Target, phosphoglycolate phosphatase from Marinobacter (possibly a single domain of it): MIDTYLFDWGGTLMVDFPGTPGKMCDWKVVQAVDGAPEALEFLSQSAKIYVATGAEESSESEIKGAFSRVGLDKFVSGYFCKSNVGLPKGSPEFLEAILNRLGLPASRAAVVGDSFVKDIKPAMRLGIKPIWLTQENAPRGTEVRVIRSLRELCI

Starting design, a 75-residue minibinder: QLTREELDELVEAVAEILNASQFKPQARALRRFRARMRRNEERGEDDEDDREMREQLVRMARYYLRKLRRDRRRN

Here is the predicted structure of the unmutated complex.
Amino acid sequence: MIDTYLFDWGGTLMVDFPGTPGKMCDWKVVQAVDGAPEALEFLSQSAKIYVATGAEESSESEIKGAFSRVGLDKFVSGYFCKSNVGLPKGSPEFLEAILNRLGLPASRAAVVGDSFVKDIKPAMRLGIKPIWLTQENAPRGTEVRVIRSLRELCI
Amino acid sequence: QLTREELDELVEAVAEILNASQFKPQARALRRFRARMRRNEERGEDDEDDREMREQLVRMARYYLRKLRRDRRRN
């Protein structure tokens, strides 16, 4: 039973505006990905939600600030980033460190992200349920849940 | 610098193209961004904010349009 969700930040919960200088918390416009408020509200009724991001320059408080600007911070139990985990995203060690800090087995967690290489492959290697937000097709023979919209998390 | 009407036309043209592609979520994001800008324009938002928002929006539109064209040339 999945009771903990680890969401990526840019391109998954908040819109990435390419070429915008500076940290997302300081951007003139920040914007939630379509369906993010509905998905987080729904999941938060039965699970804990954390953000797991490879952002190198943003602190936990800055990431929380960006989420507050789009009204999503109230659904998030915590923010994990390179600065407070000490490991780069894209390796199994990043997610493993998060699970250890939360005292969770991989079998209780799911990862939601838009990058197969940085989000989905590490989750698969650790036995964390992978949920890939993409318009692409999943590789045949893999047990990766593909969703086209965050609203698909509101079953 | 684009007028408000020219910006509306750009956003809709780009969003239509992206909506028929793998960038459908980005098409929705562009339209929502422009709608937010229109609400700010109705409230008399200052010129500095308008300029920064336009730059952010246009960069996103151009980026995904170029990326789509590159992806199509590879096939």

The site lay mostly on target loops, spanning V15 to T20 and W27 to D34, with L133 on a strand and Q135 and R148 nearby. The binder approached it with its second helix (including P25 to R36) and its third (including D49 to Y64). All structures and effects on binding were computational predictions, not measurements. Each round made one change to the parent sequence, the best design up to that point.

Engineered into the starting design, Q56E was predicted to loosen binding greatly. Binder Q56, on the third helix, had rested against target F17, T20 and V29 and hydrogen-bonded to the V29 backbone. The variant could not be placed reliably on the target. Glutamate lacks the amide hydrogens that can donate such a bond, and it probably also put a charge in poorly solvated surroundings.

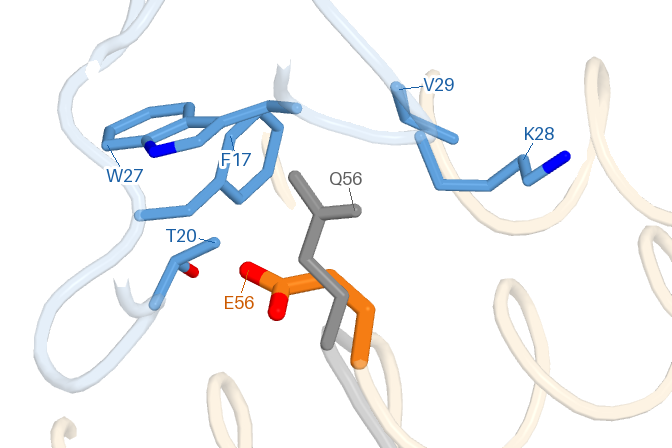
Q56E laid onto the parent's pose near target F17, T20, W27, K28 and V29, with the old side chain gray, the new one orange and target residues blue. These views use one predicted model apiece and draw its polar contacts as dashes; the text counts only contacts that most of the models share.

With F33I, engagement with the target was expected to be impaired. Binder F33, on the second helix, had packed against target F17 and V29. Isoleucine kept F17 but exchanged V29 for Q31. Binder R36 gained a hydrogen bond to Q31, while binder A29 lost its own and M60 left target P18. Branching close to the backbone may have fitted this spot poorly.

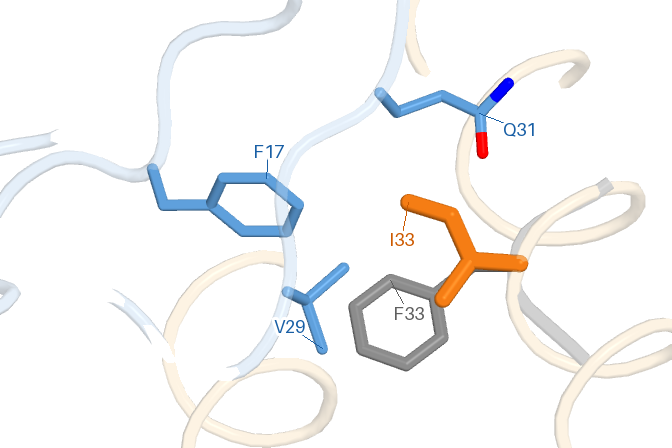
F33I beside target F17, V29 and Q31.

Y63Q made the binder stick much less tightly in the prediction. Binder Y63, on the third helix, had lain against target P18, and with glutamine no dependable arrangement of the complex emerged. Aromatic rings stack well on proline, and a flexible polar side chain was probably a poor substitute.

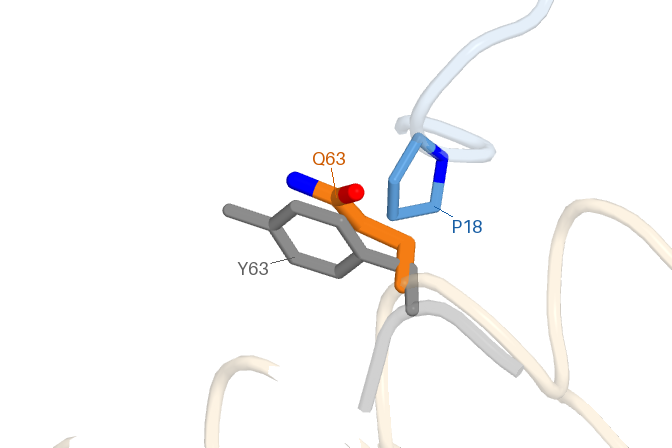
Y63Q beside target P18.

Introducing D49E loosened modelled binding. Binder D49, early in the third helix, had formed a salt bridge with target K28. Glutamate still touched that lysine but lost the bridge, and binder Q56 no longer packed on target V29. Binder R32 and R59 gained hydrogen bonds to the target backbone, which apparently did not make up for the fit lost with the longer acid.

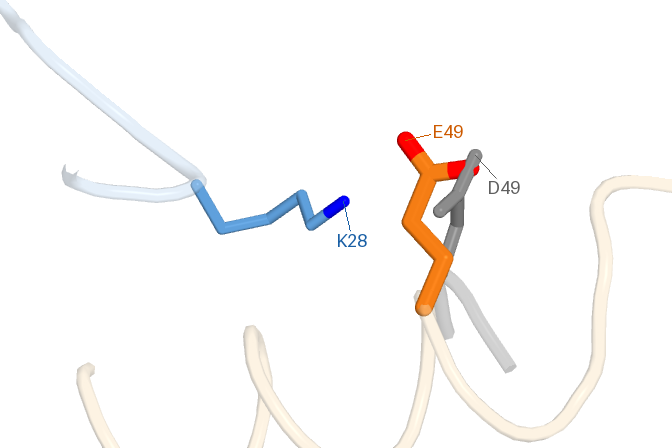
D49E beside target K28.

When the binder took on R59L, its predicted engagement was severely impaired. Binder R59 had lain against target G19, and the leucine variant had no trustworthy binding geometry. Glycine leaves the loop backbone exposed, which may suit a long side chain able to donate hydrogen bonds better than a shorter, nonpolar one.

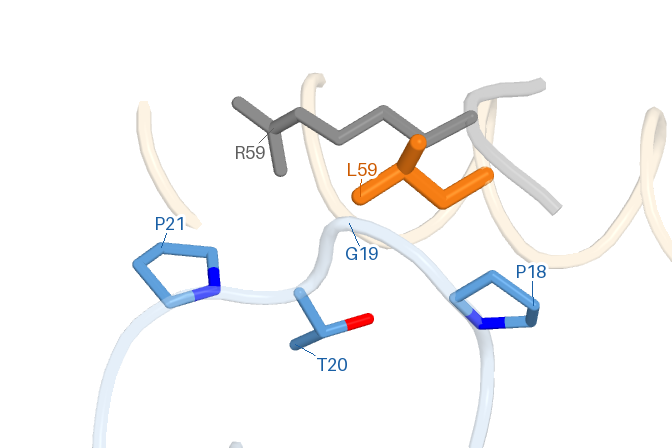
R59L near target P18, G19, T20 and P21.

Y63A was computed to make the binder hold on far more weakly. Alanine still reached target P18, but binder M53 lost target K28, and Q56 lost both its packing and its backbone hydrogen bond at V29. Together with the glutamine result, this suggested that the tyrosine ring helped seat the whole third helix.

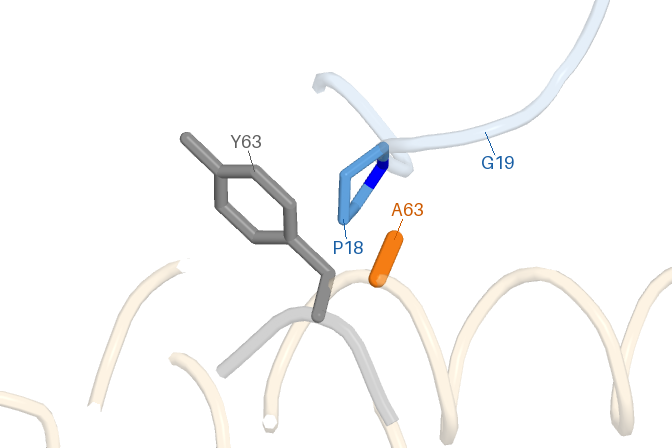
Y63A beside target P18 and G19.

Placed in the parent sequence, R36E sharply weakened predicted binding. Binder R36, on the second helix, had hydrogen-bonded to the backbone of target V30, and the variant's position on the target was left uncertain. Arginine can donate to a backbone carbonyl, whereas glutamate is shorter and would tend to be repelled by one.

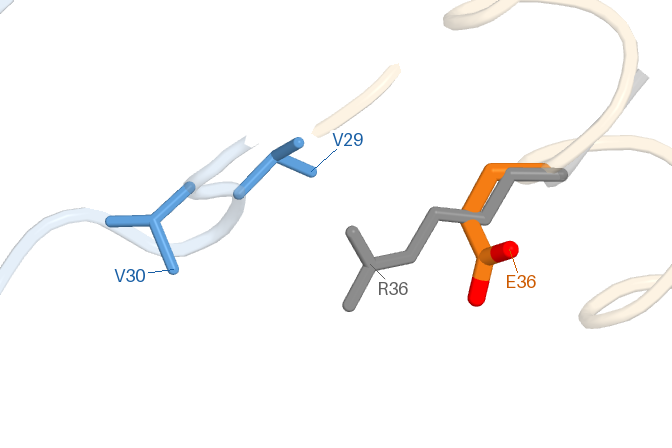
R36E laid onto the parent's pose near target V29 and V30.

With F33Y, engagement was expected to suffer badly. Tyrosine retained the packing on target F17 and V29, but binder R32 gave up its salt bridge with target D34 and moved toward Q31 and the A32 backbone. Binder E52 and M53 also stopped packing on target K28. The added hydroxyl may have been hard to accommodate in this nonpolar patch, displacing the contacts around it.

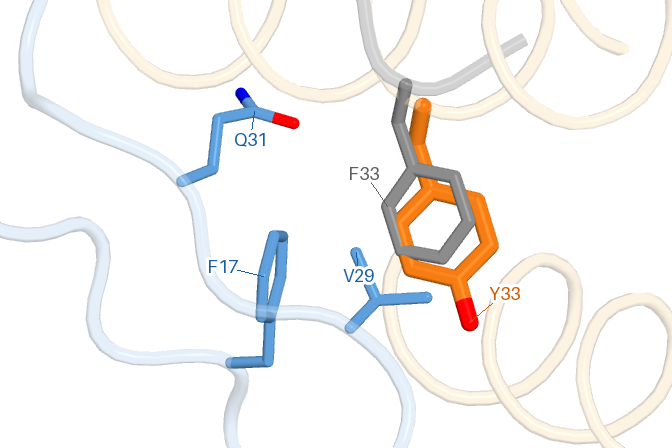
F33Y beside target F17, V29 and Q31.

F33L made the binder stick more tightly in the model. Leucine kept target F17 and gave up V29, which binder E52 now touched, and binder R32 packed against target D34. The salt bridges from binder D49 and E52 to target K28 disappeared, so the contacts alone did not explain the gain. Leucine may have fitted better than either ring while suiting the helix better than isoleucine. This variant became the parent sequence.

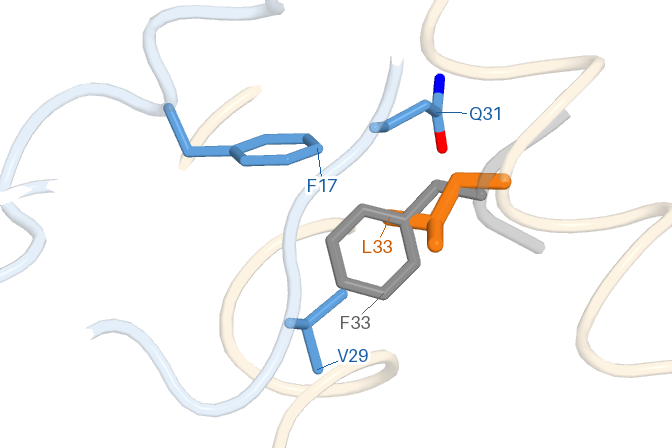
F33L beside target F17, V29 and Q31.

Engineered into the new parent, M60V was predicted to preserve binding. Valine at this third-helix position packed against target F17 and P18, as methionine had, although binder E52 lost target V29. A smaller hydrophobic side chain seemed sufficient, but with no clear gain the change was not kept.

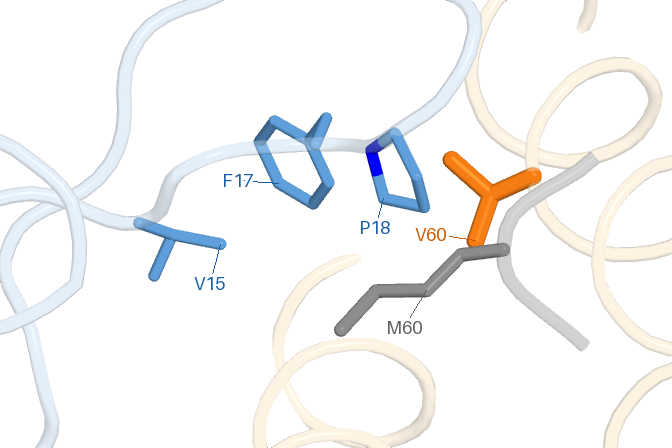
M60V beside target V15, F17 and P18.

Once the binder carried K24P, its computed engagement fell steeply. Binder K24, on the second helix, had made no consistent contact with the target. Proline touched target Q135, while binder E52 lost V29. These small shifts did not account for so large an effect. Proline's rigid backbone, directly before binder P25, may have distorted the helix.

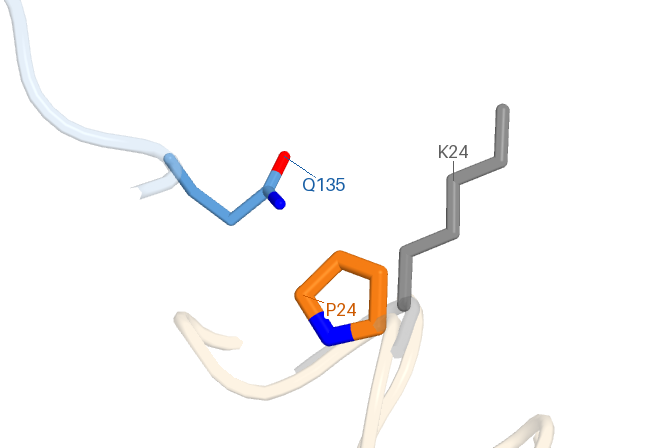
K24P beside target Q135.

R39A left the binder sticking about as well as before in the prediction. Neither arginine nor alanine at this second-helix position held a steady contact with the target, consistent with a position outside the interface. Binder R32 stopped packing on target D34 and drew near the like-charged target R151, at no evident cost. The parent sequence was retained.

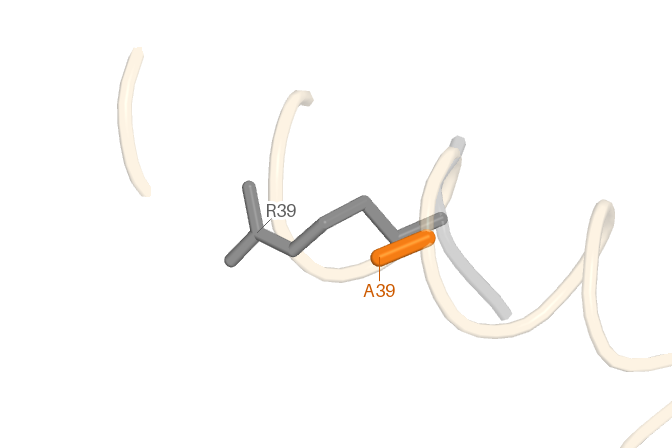
R39A, with no target residue close enough to be drawn.

Built into the parent sequence, R32Y greatly loosened modelled binding. Binder R32, on the second helix, had both packed against target D34 and formed a salt bridge with it. With tyrosine, no convincing complex was found. A bulky neutral ring could not replace the charge pairing, which was the likely cause.

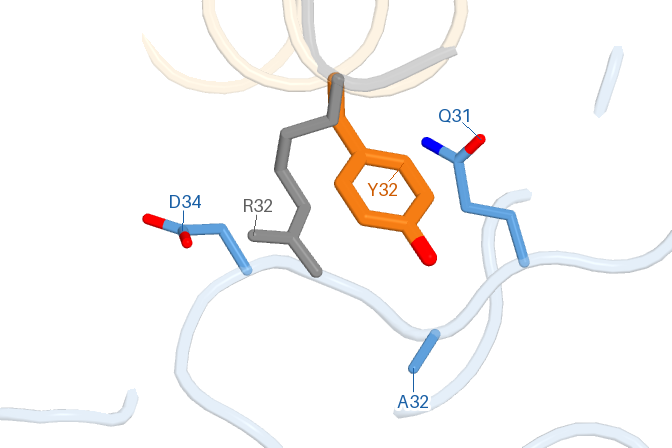
R32Y laid onto the parent's pose near target Q31, A32 and D34.

If the binder carried A29I, its engagement was likely to be impaired. Binder A29, on the second helix, had sat against target V15, with a backbone hydrogen bond to Q31. Isoleucine touched both V15 and F17, and binder D49 reached target V29, but the bond to Q31 was lost. The larger side chain probably held the helix too far from the loop.

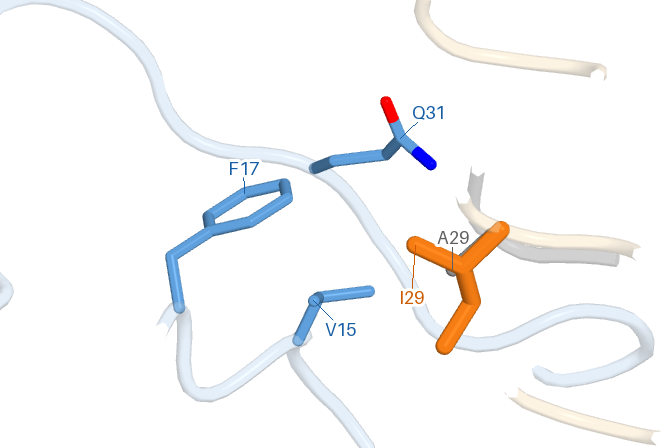
A29I beside target V15, F17 and Q31.

R36N was predicted to make the binder stick far less tightly. Asparagine only grazed target Q31 and did not reproduce the arginine's bond to the V30 backbone. Binder R32 shifted its packing from target D34 to Q31, and E52 lost target V29. Since asparagine can donate hydrogen bonds, this result and R36E suggested that reach mattered, perhaps along with positive charge.

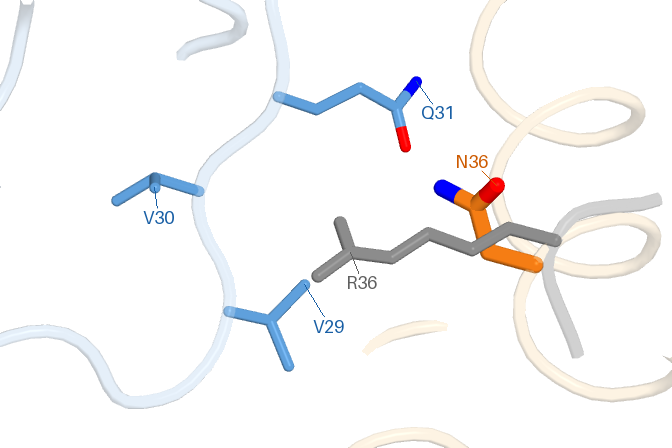
R36N near target V29, V30 and Q31.

Introduced into the parent sequence, A29S preserved computed binding. Serine kept both the contact with target V15 and the backbone hydrogen bond to Q31. Set against isoleucine, this pointed to small size as the main requirement. The change offered no clear advantage and was not carried forward.

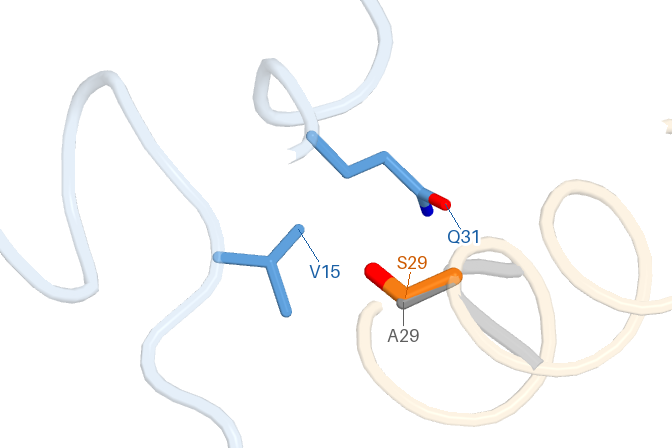
A29S beside target V15 and Q31.

With R32K, engagement was expected to remain about the same. Lysine maintained the packing and the salt bridge with target D34, and binder Q56 picked up target T20. Either long, positive side chain therefore appeared to serve where tyrosine had not. The parent sequence kept its arginine.

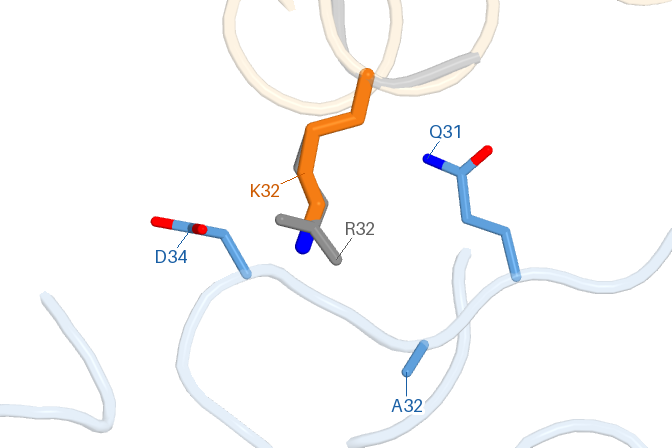
R32K beside target Q31, A32 and D34.

P25I made the binder grip the target more tightly in the prediction. Binder P25, on the second helix, had touched the polar target Q135, whereas isoleucine packed against L133 on the strand. Binder K24 took over the Q135 contact, and D49 reached target V29. The new hydrophobic pairing plausibly drove the gain, and removing a proline may also have relaxed the helix. The change joined F33L in the parent sequence.

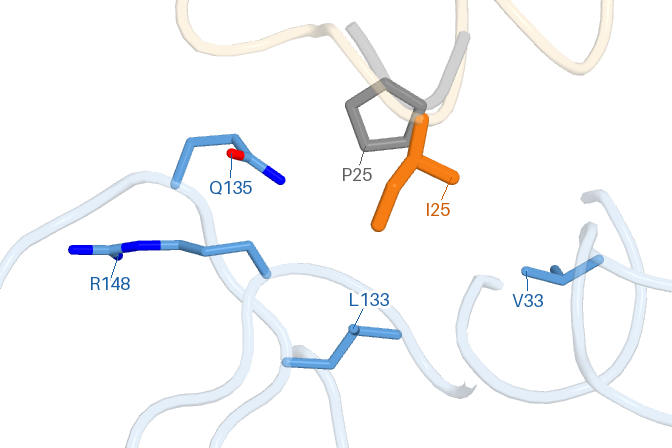
P25I near target V33, L133, Q135 and R148.

Engineered into this updated parent, Y63A again loosened predicted binding greatly. Alanine still touched target P18, but binder D49 and E52 lost target V29, and Q56 once more lost its bond to the V29 backbone. Binder Q56 and R59 made new contacts with target T20, and E52 formed a salt bridge with K28, without rescuing the result. The third helix again seemed to shift without the ring.

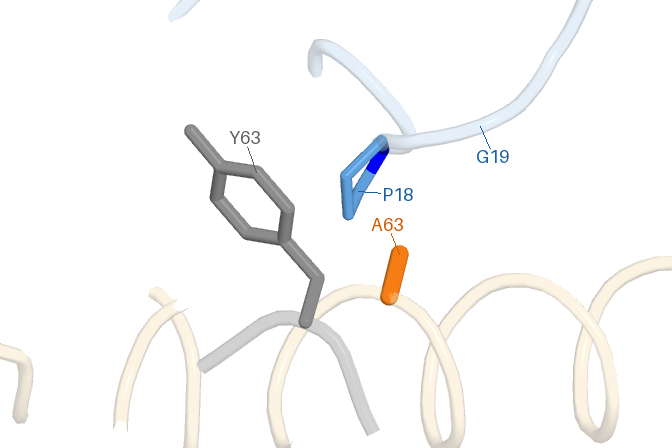
Y63A in the updated parent, beside target P18 and G19.

The best design overall carried P25I/F33L. It had a confidently modelled interface and was predicted to bind far better than the starting design.

Final design: QLTREELDELVEAVAEILNASQFKIQARALRRLRARMRRNEERGEDDEDDREMREQLVRMARYYLRKLRRDRRRN

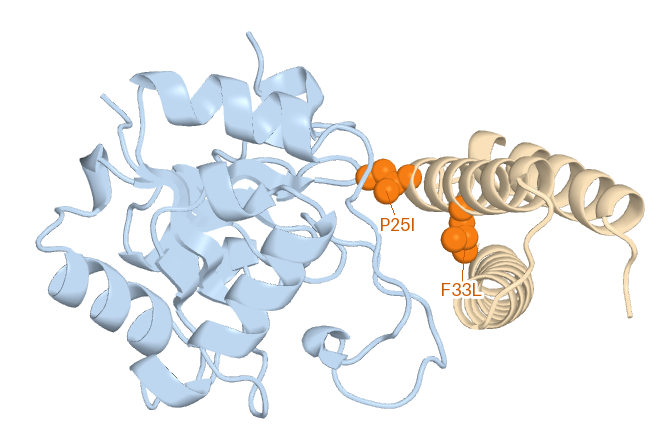
The whole final complex, with the target pale blue, the binder pale orange and the side chains changed from the start as orange spheres.

Overall, the predictions favored a binder that combined well-fitted hydrophobic packing with polar contacts to the target's loop backbone and D34. On the second helix, they favored isoleucine at position 25 against target L133, a small residue at 29 against V15, and leucine at 33 against F17. Position 32 called for arginine or lysine to pair with target D34, which binder R28 also bridged, and position 36 for arginine to reach the V30 backbone.

On the third helix, the predictions favored glutamine at 56 for the target V29 backbone, arginine at 59 along P18 to T20, methionine or valine at 60 against F17 and P18, and tyrosine at 63 on P18. They disfavored glutamate at binder positions 36, 49 and 56, proline at 24, bulk at 29, tyrosine at 32 or 33, and isoleucine at 33. Shortening R36 or R59, or removing the ring at 63, was likewise predicted to be costly.